The binder, a nanobody, covers a patch of a Nitrospirota peroxiredoxin where a short strand and its neighbouring loops lie between helices. Leucine, valine and alanine give this surface a hydrophobic middle, bordered by glutamates.

Target sequence: MPKPKFVIFAHNATYDKLHQVATLGMTAAAMGKEVIVVLLFWTIKKLADGRIDELDFPPEYAASADQVARLLKEKKVPKISEMFQDAKHVGSFRLIACSAGLEYMGVDGAAVEKNVDEVLGLPAILTLTADAETKLFI

Starting nanobody: QVQLQESGGGLVQPGGSLRLSCAASGSIFRIYPMGWYRQPPGKQREWVATIAKKGSTYYADSVKGRFAISRDNAKNTVYLQMNDLKPEDTAVYYCNAQRGPGDSWGQGTQVTVSS

Predicted starting complex, target first:
């Protein structure tokens, strides 16, 4: 039987959002799901810029940002990039970049392509994800 | 702009076969997934098939099992093998590096399926 698909469309690139993408994705992969993370817009930009591990937070939490960053360091919480790599070791986990995002975000497409499992356009993405058991937008 | 050249269209009888070719620039070909689209007479352009750089393929339901997309990385060329052609496959066929909405389109290649 094919593994149930667990799909995350990852649009927001602040650390807190990416942490949830990575945590949910890794947990789903460990539970035997086929995890597909689709990077869109800001996550593509952050990845292309080499900033995927940057500890940035939404402006409404600015007063707490320094404290949270220190606690993450003290607790030795893994980097986002490390969590993505770990997810691939525990189960089925793929990063897919939406090709439209490469155009709209004005990024180095080679940098994105080298750091994801595939670059796909929306027709292929929607076909691939159509039968997903779970679809999250983060 | 995107430098893509479609070829291989023609007139064919129902049940026949045709192979379309799309030559692309190397920089586009190495980064982007390549796809085929078609515009039947009097209708909107519709997606047909996609091939990713690493070779995975995706098809619209209307062509699944009859059409096969492939790529030759050495020649920066994508192919669409069309088998068991039907009159409803009559269309201008376009290739494109699937870069999203608002892409410009070339002239395409005409496929006509008629007895």
């Amino acid at each position: 039987m094919p593994k149930p698909k667990f799909v995350i469309f990852a649009h927001n690139a602040t650390y807190d959002k990416l942490h949830q993408v990575a945590t949910l994705g890794m947990t789903a992969a460990a539970m035997g799901k086929e995890v597909i993370v689709v990077l869109l817009f800001w996550t593509i930009k952050k990845l292309a810029d080499g900033r995927i591990d940057e500890l940035d937070f939404p402006p409404e939490y600015a007063a707490s940002a320094d404290q949270v960053a220190r606690l993450l360091k003290e607790k030795k919480v893994p980097k986002i990039s490390e969590m993505f790599q770990d997810a691939k070791h525990v189960g089925s986990f793929r990063l897919i970049a939406c090709s439209a995002g490469l155009e709209y975000m004005g990024v180095d497409g080679a940098a994105v392509e080298k750091n994801v499992d595939e670059v796909l356009g929306l027709p292929a993405i929607l076909t691939l994800t159509a039968d997903a058991e779970t679809k999250l937008f983060i | 702009q995107v430098q893509l050249q479609e070829s291989g269209g023609g007139l064919v009888q129902p049940g026949g076969s045709l192979r379309l070719s799309c030559a692309a620039s190397g920089s586009i070909f190495r980064i982007y997934p390549m796809g085929w689209y078609r515009q039947p007479p009097g209708k909107q352009r519709e997606w047909v098939a996609t091939i990713a750089k690493k070779g995975s393929t995706y098809y619209a339901d209307s062509v699944k099992g009859r059409f096969a997309i492939s790529r030759d990385n050495a020649k920066n060329t994508v192919y669409l093998q069309m088998n068991d052609l039907k009159p409803e496959d009559t269309a201008v066929y376009y290739c494109n590096a699937q870069r999203g909405p608002g892409d410009s389109w070339g002239q395409g290649t005409q496929v006509t399926v008629s007895s």

None of these nanobodies has been made or assayed, so every structure and outcome is computed. Numbering is sequential along each chain rather than by an antibody scheme, and residues belong to the binder unless marked as the target's.

At the start, CDR1 lies over target S99, L102 and G109, CDR2 follows the strand around target E118, and CDR3 reaches target E103 and Y104. Each mutant is built on the parent sequence, meaning the best design so far, and compared with it. Only improvements are carried forward.

## Mutant 1: P101V

If the binder takes on P101V, its engagement with the target will likely be impaired. P101 in CDR3 rests against target Y104. Valine is also nonpolar, but the mutant has no reliable placement, so contacts cannot explain the loss.

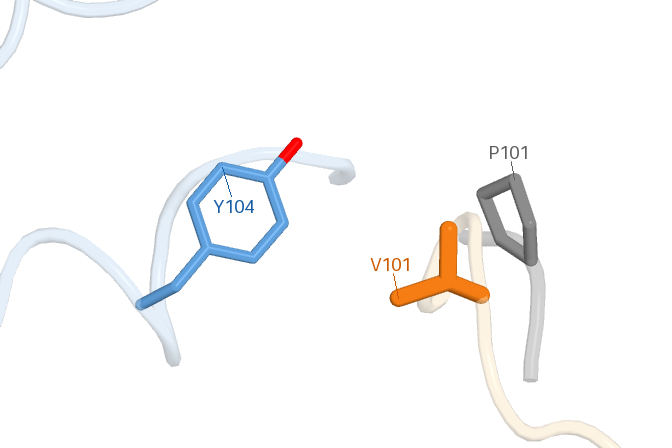
P101V beside target Y104, with the old side chain in gray, the new one in orange and target residues in blue. The close-ups each come from a single predicted structure, whose polar contacts are dashed; the discussion ignores those that don't recur across predictions.

## Mutant 2: K53D

K53D reads as a predicted gain for binding. This CDR2 swap gives up a salt bridge to target E113 and puts a like charge beside it. In return, aspartate lies against target V119 and hydrogen-bonds to its backbone, which may outweigh the repulsion. Framework W47 also gains contact with target A124 and T127, while K54 loses its bond to the backbone of target D117. K53D joins the parent sequence.

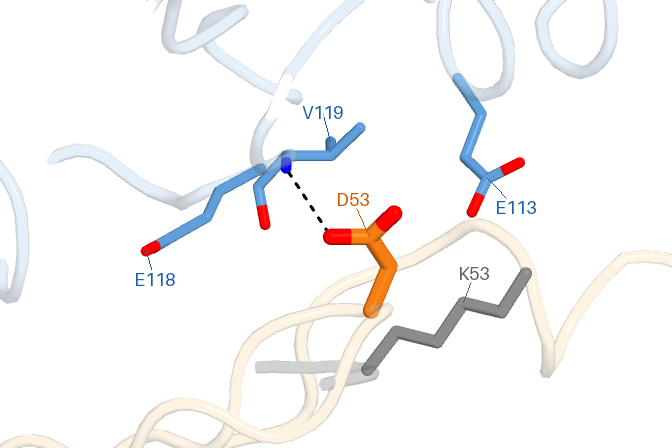
K53D with target E113, E118 and V119.

## Mutant 3: I31R

Prediction for I31R: strongly affinity-reducing. I31 in CDR1 touches target G109 and E113. Arginine could in principle pair with that glutamate, but this mutant yields no dependable complex, and the cause is unclear.

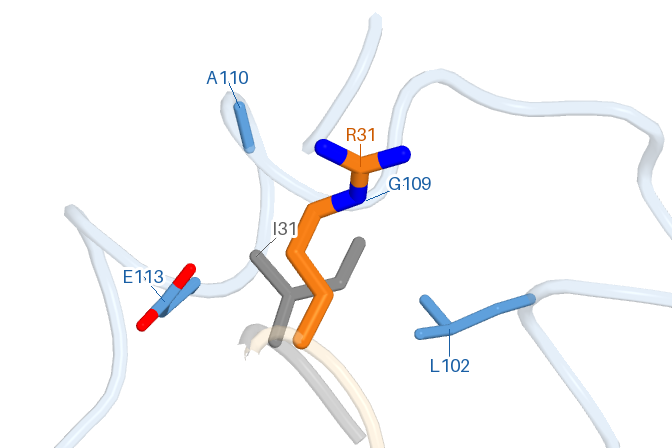
I31R with target L102, G109, A110 and E113.

## Mutant 4: A52M/Y58W/R99N

Due to A52M/Y58W/R99N, the modelled interaction is severely undermined. In the parent sequence, CDR2's A52 sits on target L120, and R99 lies along target E103. Y58, also in CDR2, covers target L120, A124 and L128 and hydrogen-bonds to target R94 and E118. Two larger side chains may crowd this area, but the mutant's position is uncertain and no single swap can be blamed.

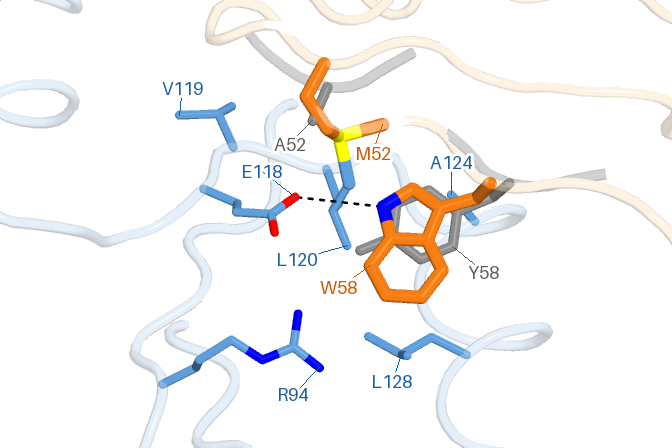
Y58W and A52M around target E118, L120, A124 and L128.

## Mutant 5: G100K

With G100K, engagement will likely be weakened. G100 in CDR3 only grazes target A100 and Y104. Lysine reaches target E103 and Y104, and R99 adds a main-chain hydrogen bond to target A100. These extra contacts do not explain the loss; the loop may need glycine's flexibility.

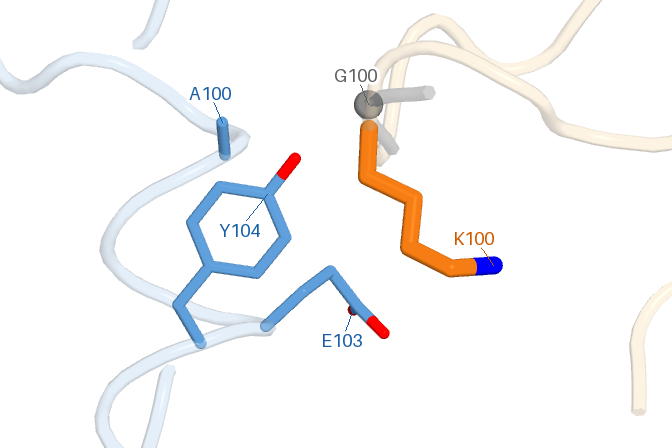
G100K with target A100, E103 and Y104.

## Mutant 6: A52W/D53M/P101W

A52W/D53M/P101W amounts to a large predicted loss for binding. It adds bulk where A52 meets target L120 and where P101 brushes target Y104, and removes the carboxylate beside the backbone of target V119. No trustworthy arrangement emerges, and the three effects cannot be separated.

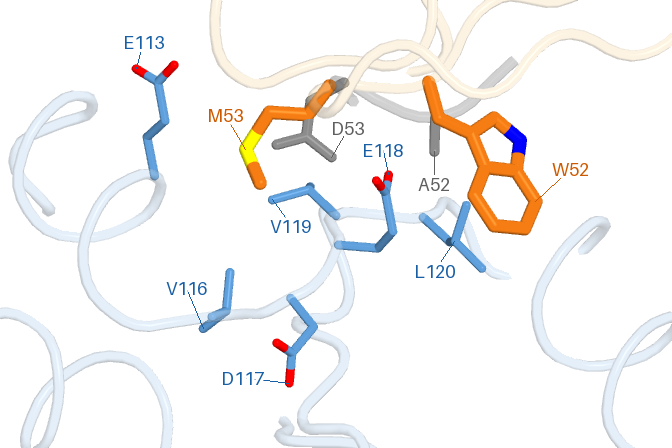
D53M and A52W near target E113, E118, V119 and L120.

## Mutant 7: K54L

Expected effect of K54L: sharply affinity-reducing. K54 in CDR2 forms a salt bridge with target E113 and hydrogen-bonds to the backbone of target E113 and V116. Leucine's side chain can do neither, which plausibly explains why the mutant finds no settled position.

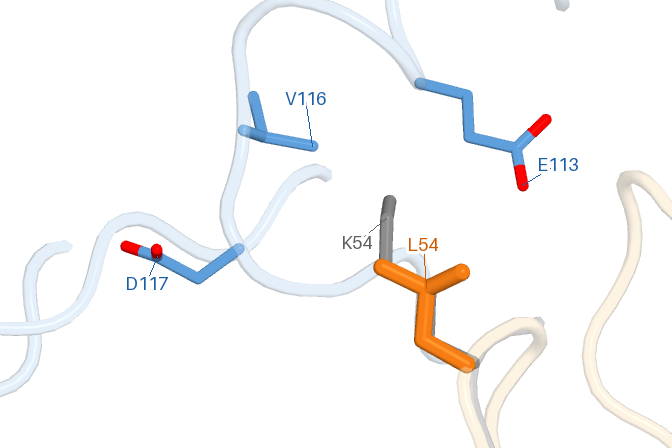
K54L with target E113, V116 and D117.

## Mutant 8: D53A

After D53A, the computed interaction is essentially undisturbed. Alanine makes no lasting target contact, so the bond to target V119 and the repulsion from target E113 both disappear, perhaps cancelling out. K54 regains its bond to the backbone of target D117, while I31, W47 and A52 lose some packing. The parent sequence keeps D53.

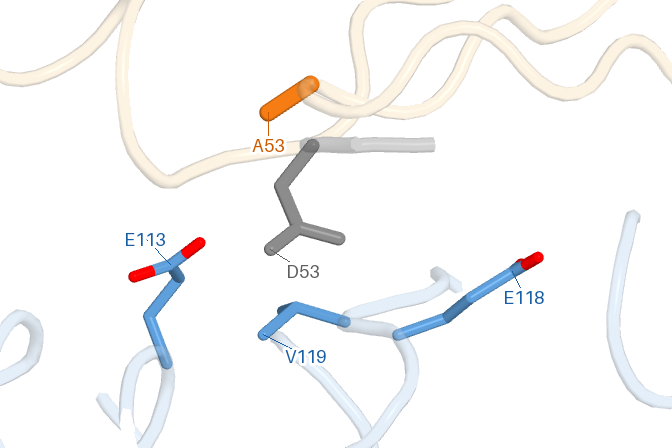
D53A with target E113, E118 and V119.

## Mutant 9: I31R/T50G/Q98E

If the binder takes on I31R/T50G/Q98E, its engagement will likely be enhanced. R31 touches target G109 and A110 and forms a salt bridge with target E113, while K54 loses its own. G50 in CDR2 gives up threonine's contact with target A124. E98 in CDR3 keeps glutamine's contacts with target S99 and G121, and D53 gains a main-chain bond to target V119.

I31R alone fares badly in this same parent sequence, so T50G, Q98E or both appear to change how arginine is accommodated. All three swaps are carried forward.

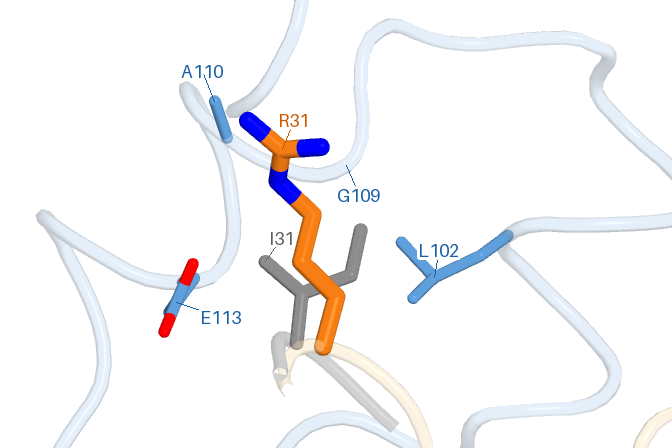
The I31R swap beside target L102, G109, A110 and E113.

## Mutant 10: R31G/P33V/Y58G

R31G/P33V/Y58G comes out as a heavy loss for predicted binding. The glycines remove the salt bridge to target E113 and the ring covering target L120, A124 and L128. Valine replaces the CDR1 proline seated on target S99, V119 and L120. The complex cannot be modelled with confidence, and each swap's share is unknown.

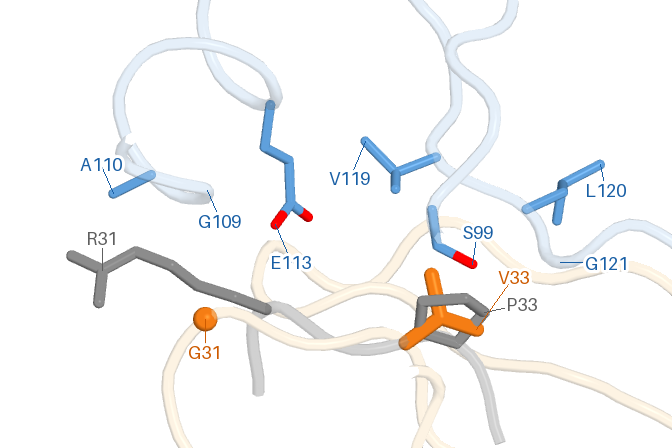
P33V and R31G near target S99, G109, E113, V119 and L120.

## Mutant 11: A52Y

Prediction for A52Y: strongly affinity-reducing. Tyrosine keeps alanine's contacts with target E118 and L120 and also reaches target A124. However, D53 loses its main-chain bond to target V119, and R31 leaves target G109 and A110. The ring probably wedges the loops away from the surface.

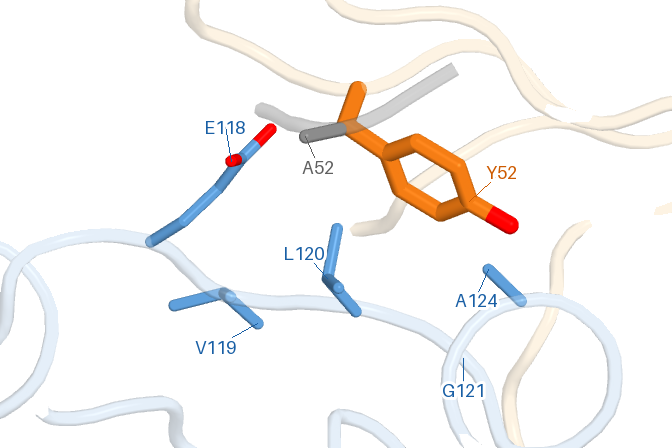
A52Y with target E118, V119, L120 and A124.

## Mutant 12: R31E/P33A/E98R

Due to R31E/P33A/E98R, the interaction is expected to be badly undermined. The swaps reverse the charge facing target E113, shrink the side chain on target V119 and L120, and put a long cation near target G121. Repulsion from target E113 is one possible cause, but no swap is isolated and the new contacts are uncertain.

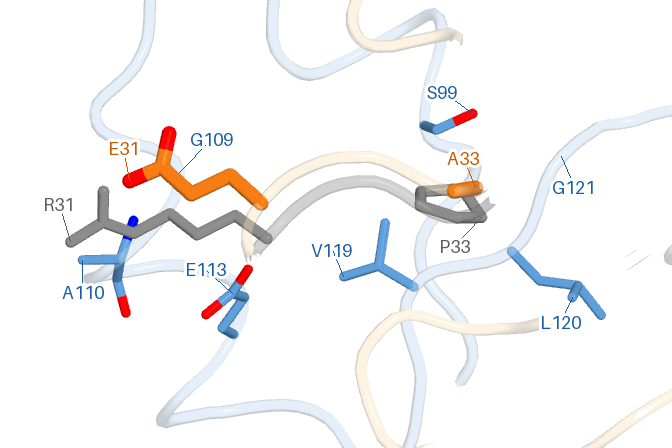
R31E and P33A near target S99, E113, V119 and L120.

## Mutant 13: Y58N

With Y58N, engagement will likely be greatly impaired. Asparagine touches only target A124, losing tyrosine's hydrogen bond to target E118 and its contact with target L120 and L128. It seems too short and polar to cover these leucines.

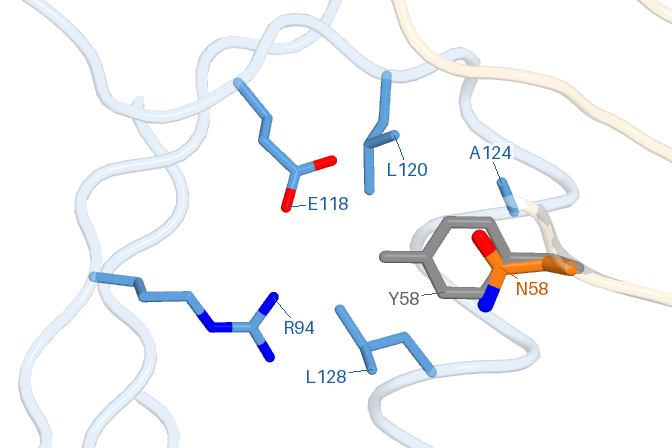
Y58N with target R94, E118, L120, A124 and L128.

## Mutant 14: A52V

A52V is a major predicted loss for binding. Alanine fits against target E118 and L120, whereas the valine mutant has no convincing placement. Together with A52Y, this suggests a space too tight for even a small branched side chain.

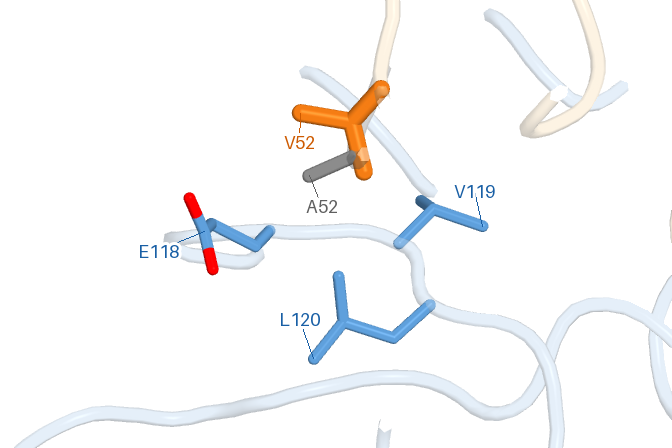
A52V with target E118, V119 and L120.

## Mutant 15: P33A

Expected effect of P33A: about affinity-neutral. Alanine still touches target L120 but no longer target S99 or V119, while E98 gains a main-chain bond to target A100. Proline thus seems dispensable, which points to the charge reversals, or the combination, in mutant 12. The parent sequence keeps P33.

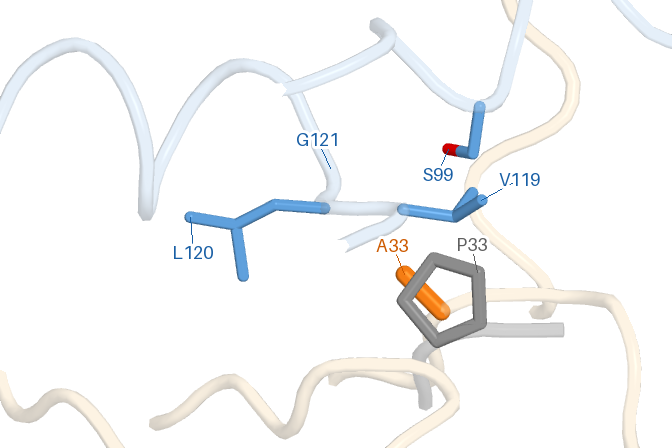
P33A with target S99, V119, L120 and G121.

## Mutant 16: P101G

Due to P101G, the modelled interaction is reinforced. The contact with target Y104 goes, as does R31's packing against target G109 and A110. In exchange, Y32 hydrogen-bonds to the backbone of target S99, and R99 forms a main-chain bond with target G101. Glycine may let CDR3 settle in a way that proline and valine resist. P101G joins the parent sequence.

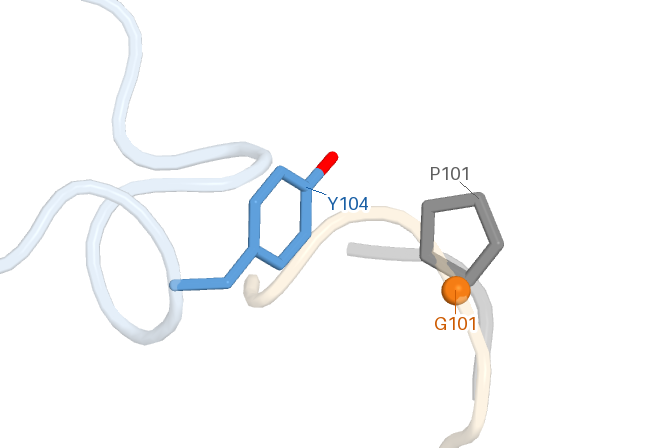
P101G beside target Y104.

## Mutant 17: R30S/S56T/R99I

If the binder takes on R30S/S56T/R99I, its engagement will likely be much weaker. Position 30 in CDR1 loses a marginal contact with target E113, while T56 in CDR2 keeps serine's hydrogen bond to target E118. I99 retains the main-chain bond but cannot form arginine's salt bridge with target E103, and Y32 lets go of target S99. These last two losses are plausible causes, though no swap is tested alone.

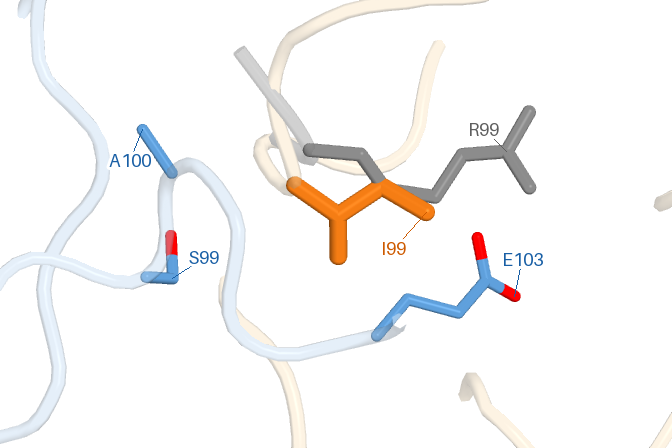
R99I with target S99, A100 and E103.

## Mutant 18: A52D/D53L/K54H

A52D/D53L/K54H reads as a large predicted loss for binding. D52 brings negative charge close to target E118, and L53 touches target V119 without aspartate's hydrogen bonds. H54 bonds to target E113 but lacks lysine's links to the target backbone. R31 also loses its salt bridge, and Y32 its hold on target S99. The polar network appears broadly disrupted, with no one swap identifiable as the cause.

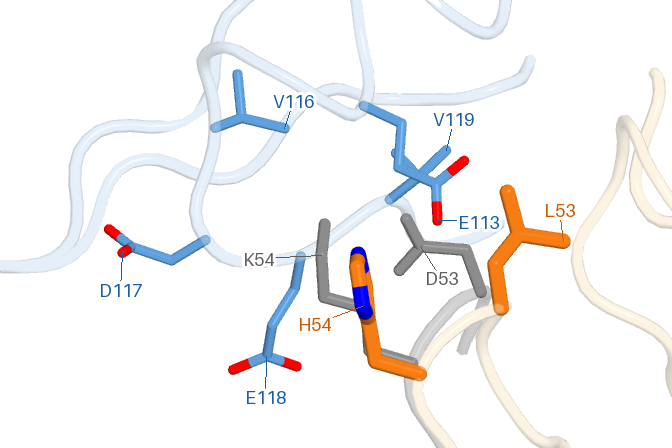
D53L and K54H near target E113, V116, E118 and V119.

## What the target wants

The best design is mutant 16, carrying I31R/T50G/K53D/Q98E/P101G, and it is predicted to bind far better than the starting nanobody.

Final sequence: QVQLQESGGGLVQPGGSLRLSCAASGSIFRRYPMGWYRQPPGKQREWVAGIADKGSTYYADSVKGRFAISRDNAKNTVYLQMNDLKPEDTAVYYCNAERGGGDSWGQGTQVTVSS

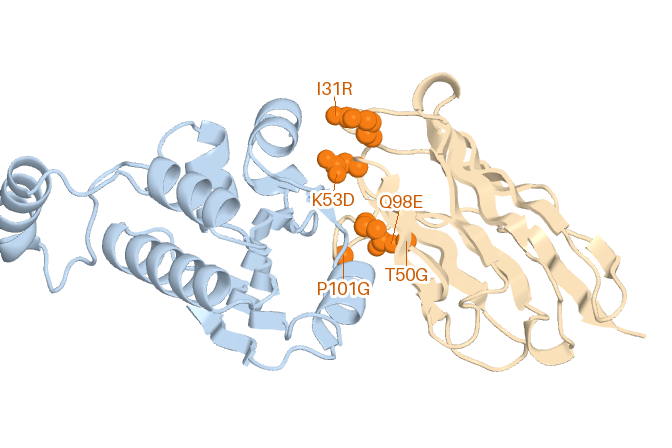
The final complex, with the target in pale blue, the binder in pale orange and side chains that differ from the start as orange spheres.

The predictions favor a close fit over the target's hydrophobic middle: a small alanine at 52 against target L120, and tyrosine at 58 across target L120, A124 and L128. W47, never varied, covers target P123, A124 and T127. Position 33 accepts proline or alanine.

Along the acidic border, they favor lysine at 54 for hydrogen bonds to the target backbone, and probably arginine at 99 opposite target E103. Charge matching alone is a poor guide. Position 53 does better with aspartate, or about equally with alanine, than with a salt-bridging lysine, and arginine at 31 is favored only in the company of T50G/Q98E. In CDR3, glycine is preferred at both 100 and 101.

The swaps to avoid are those that enlarge 52, replace the ring at 58 with a short polar group, make 54 hydrophobic, or put lysine at 100 or valine at 101.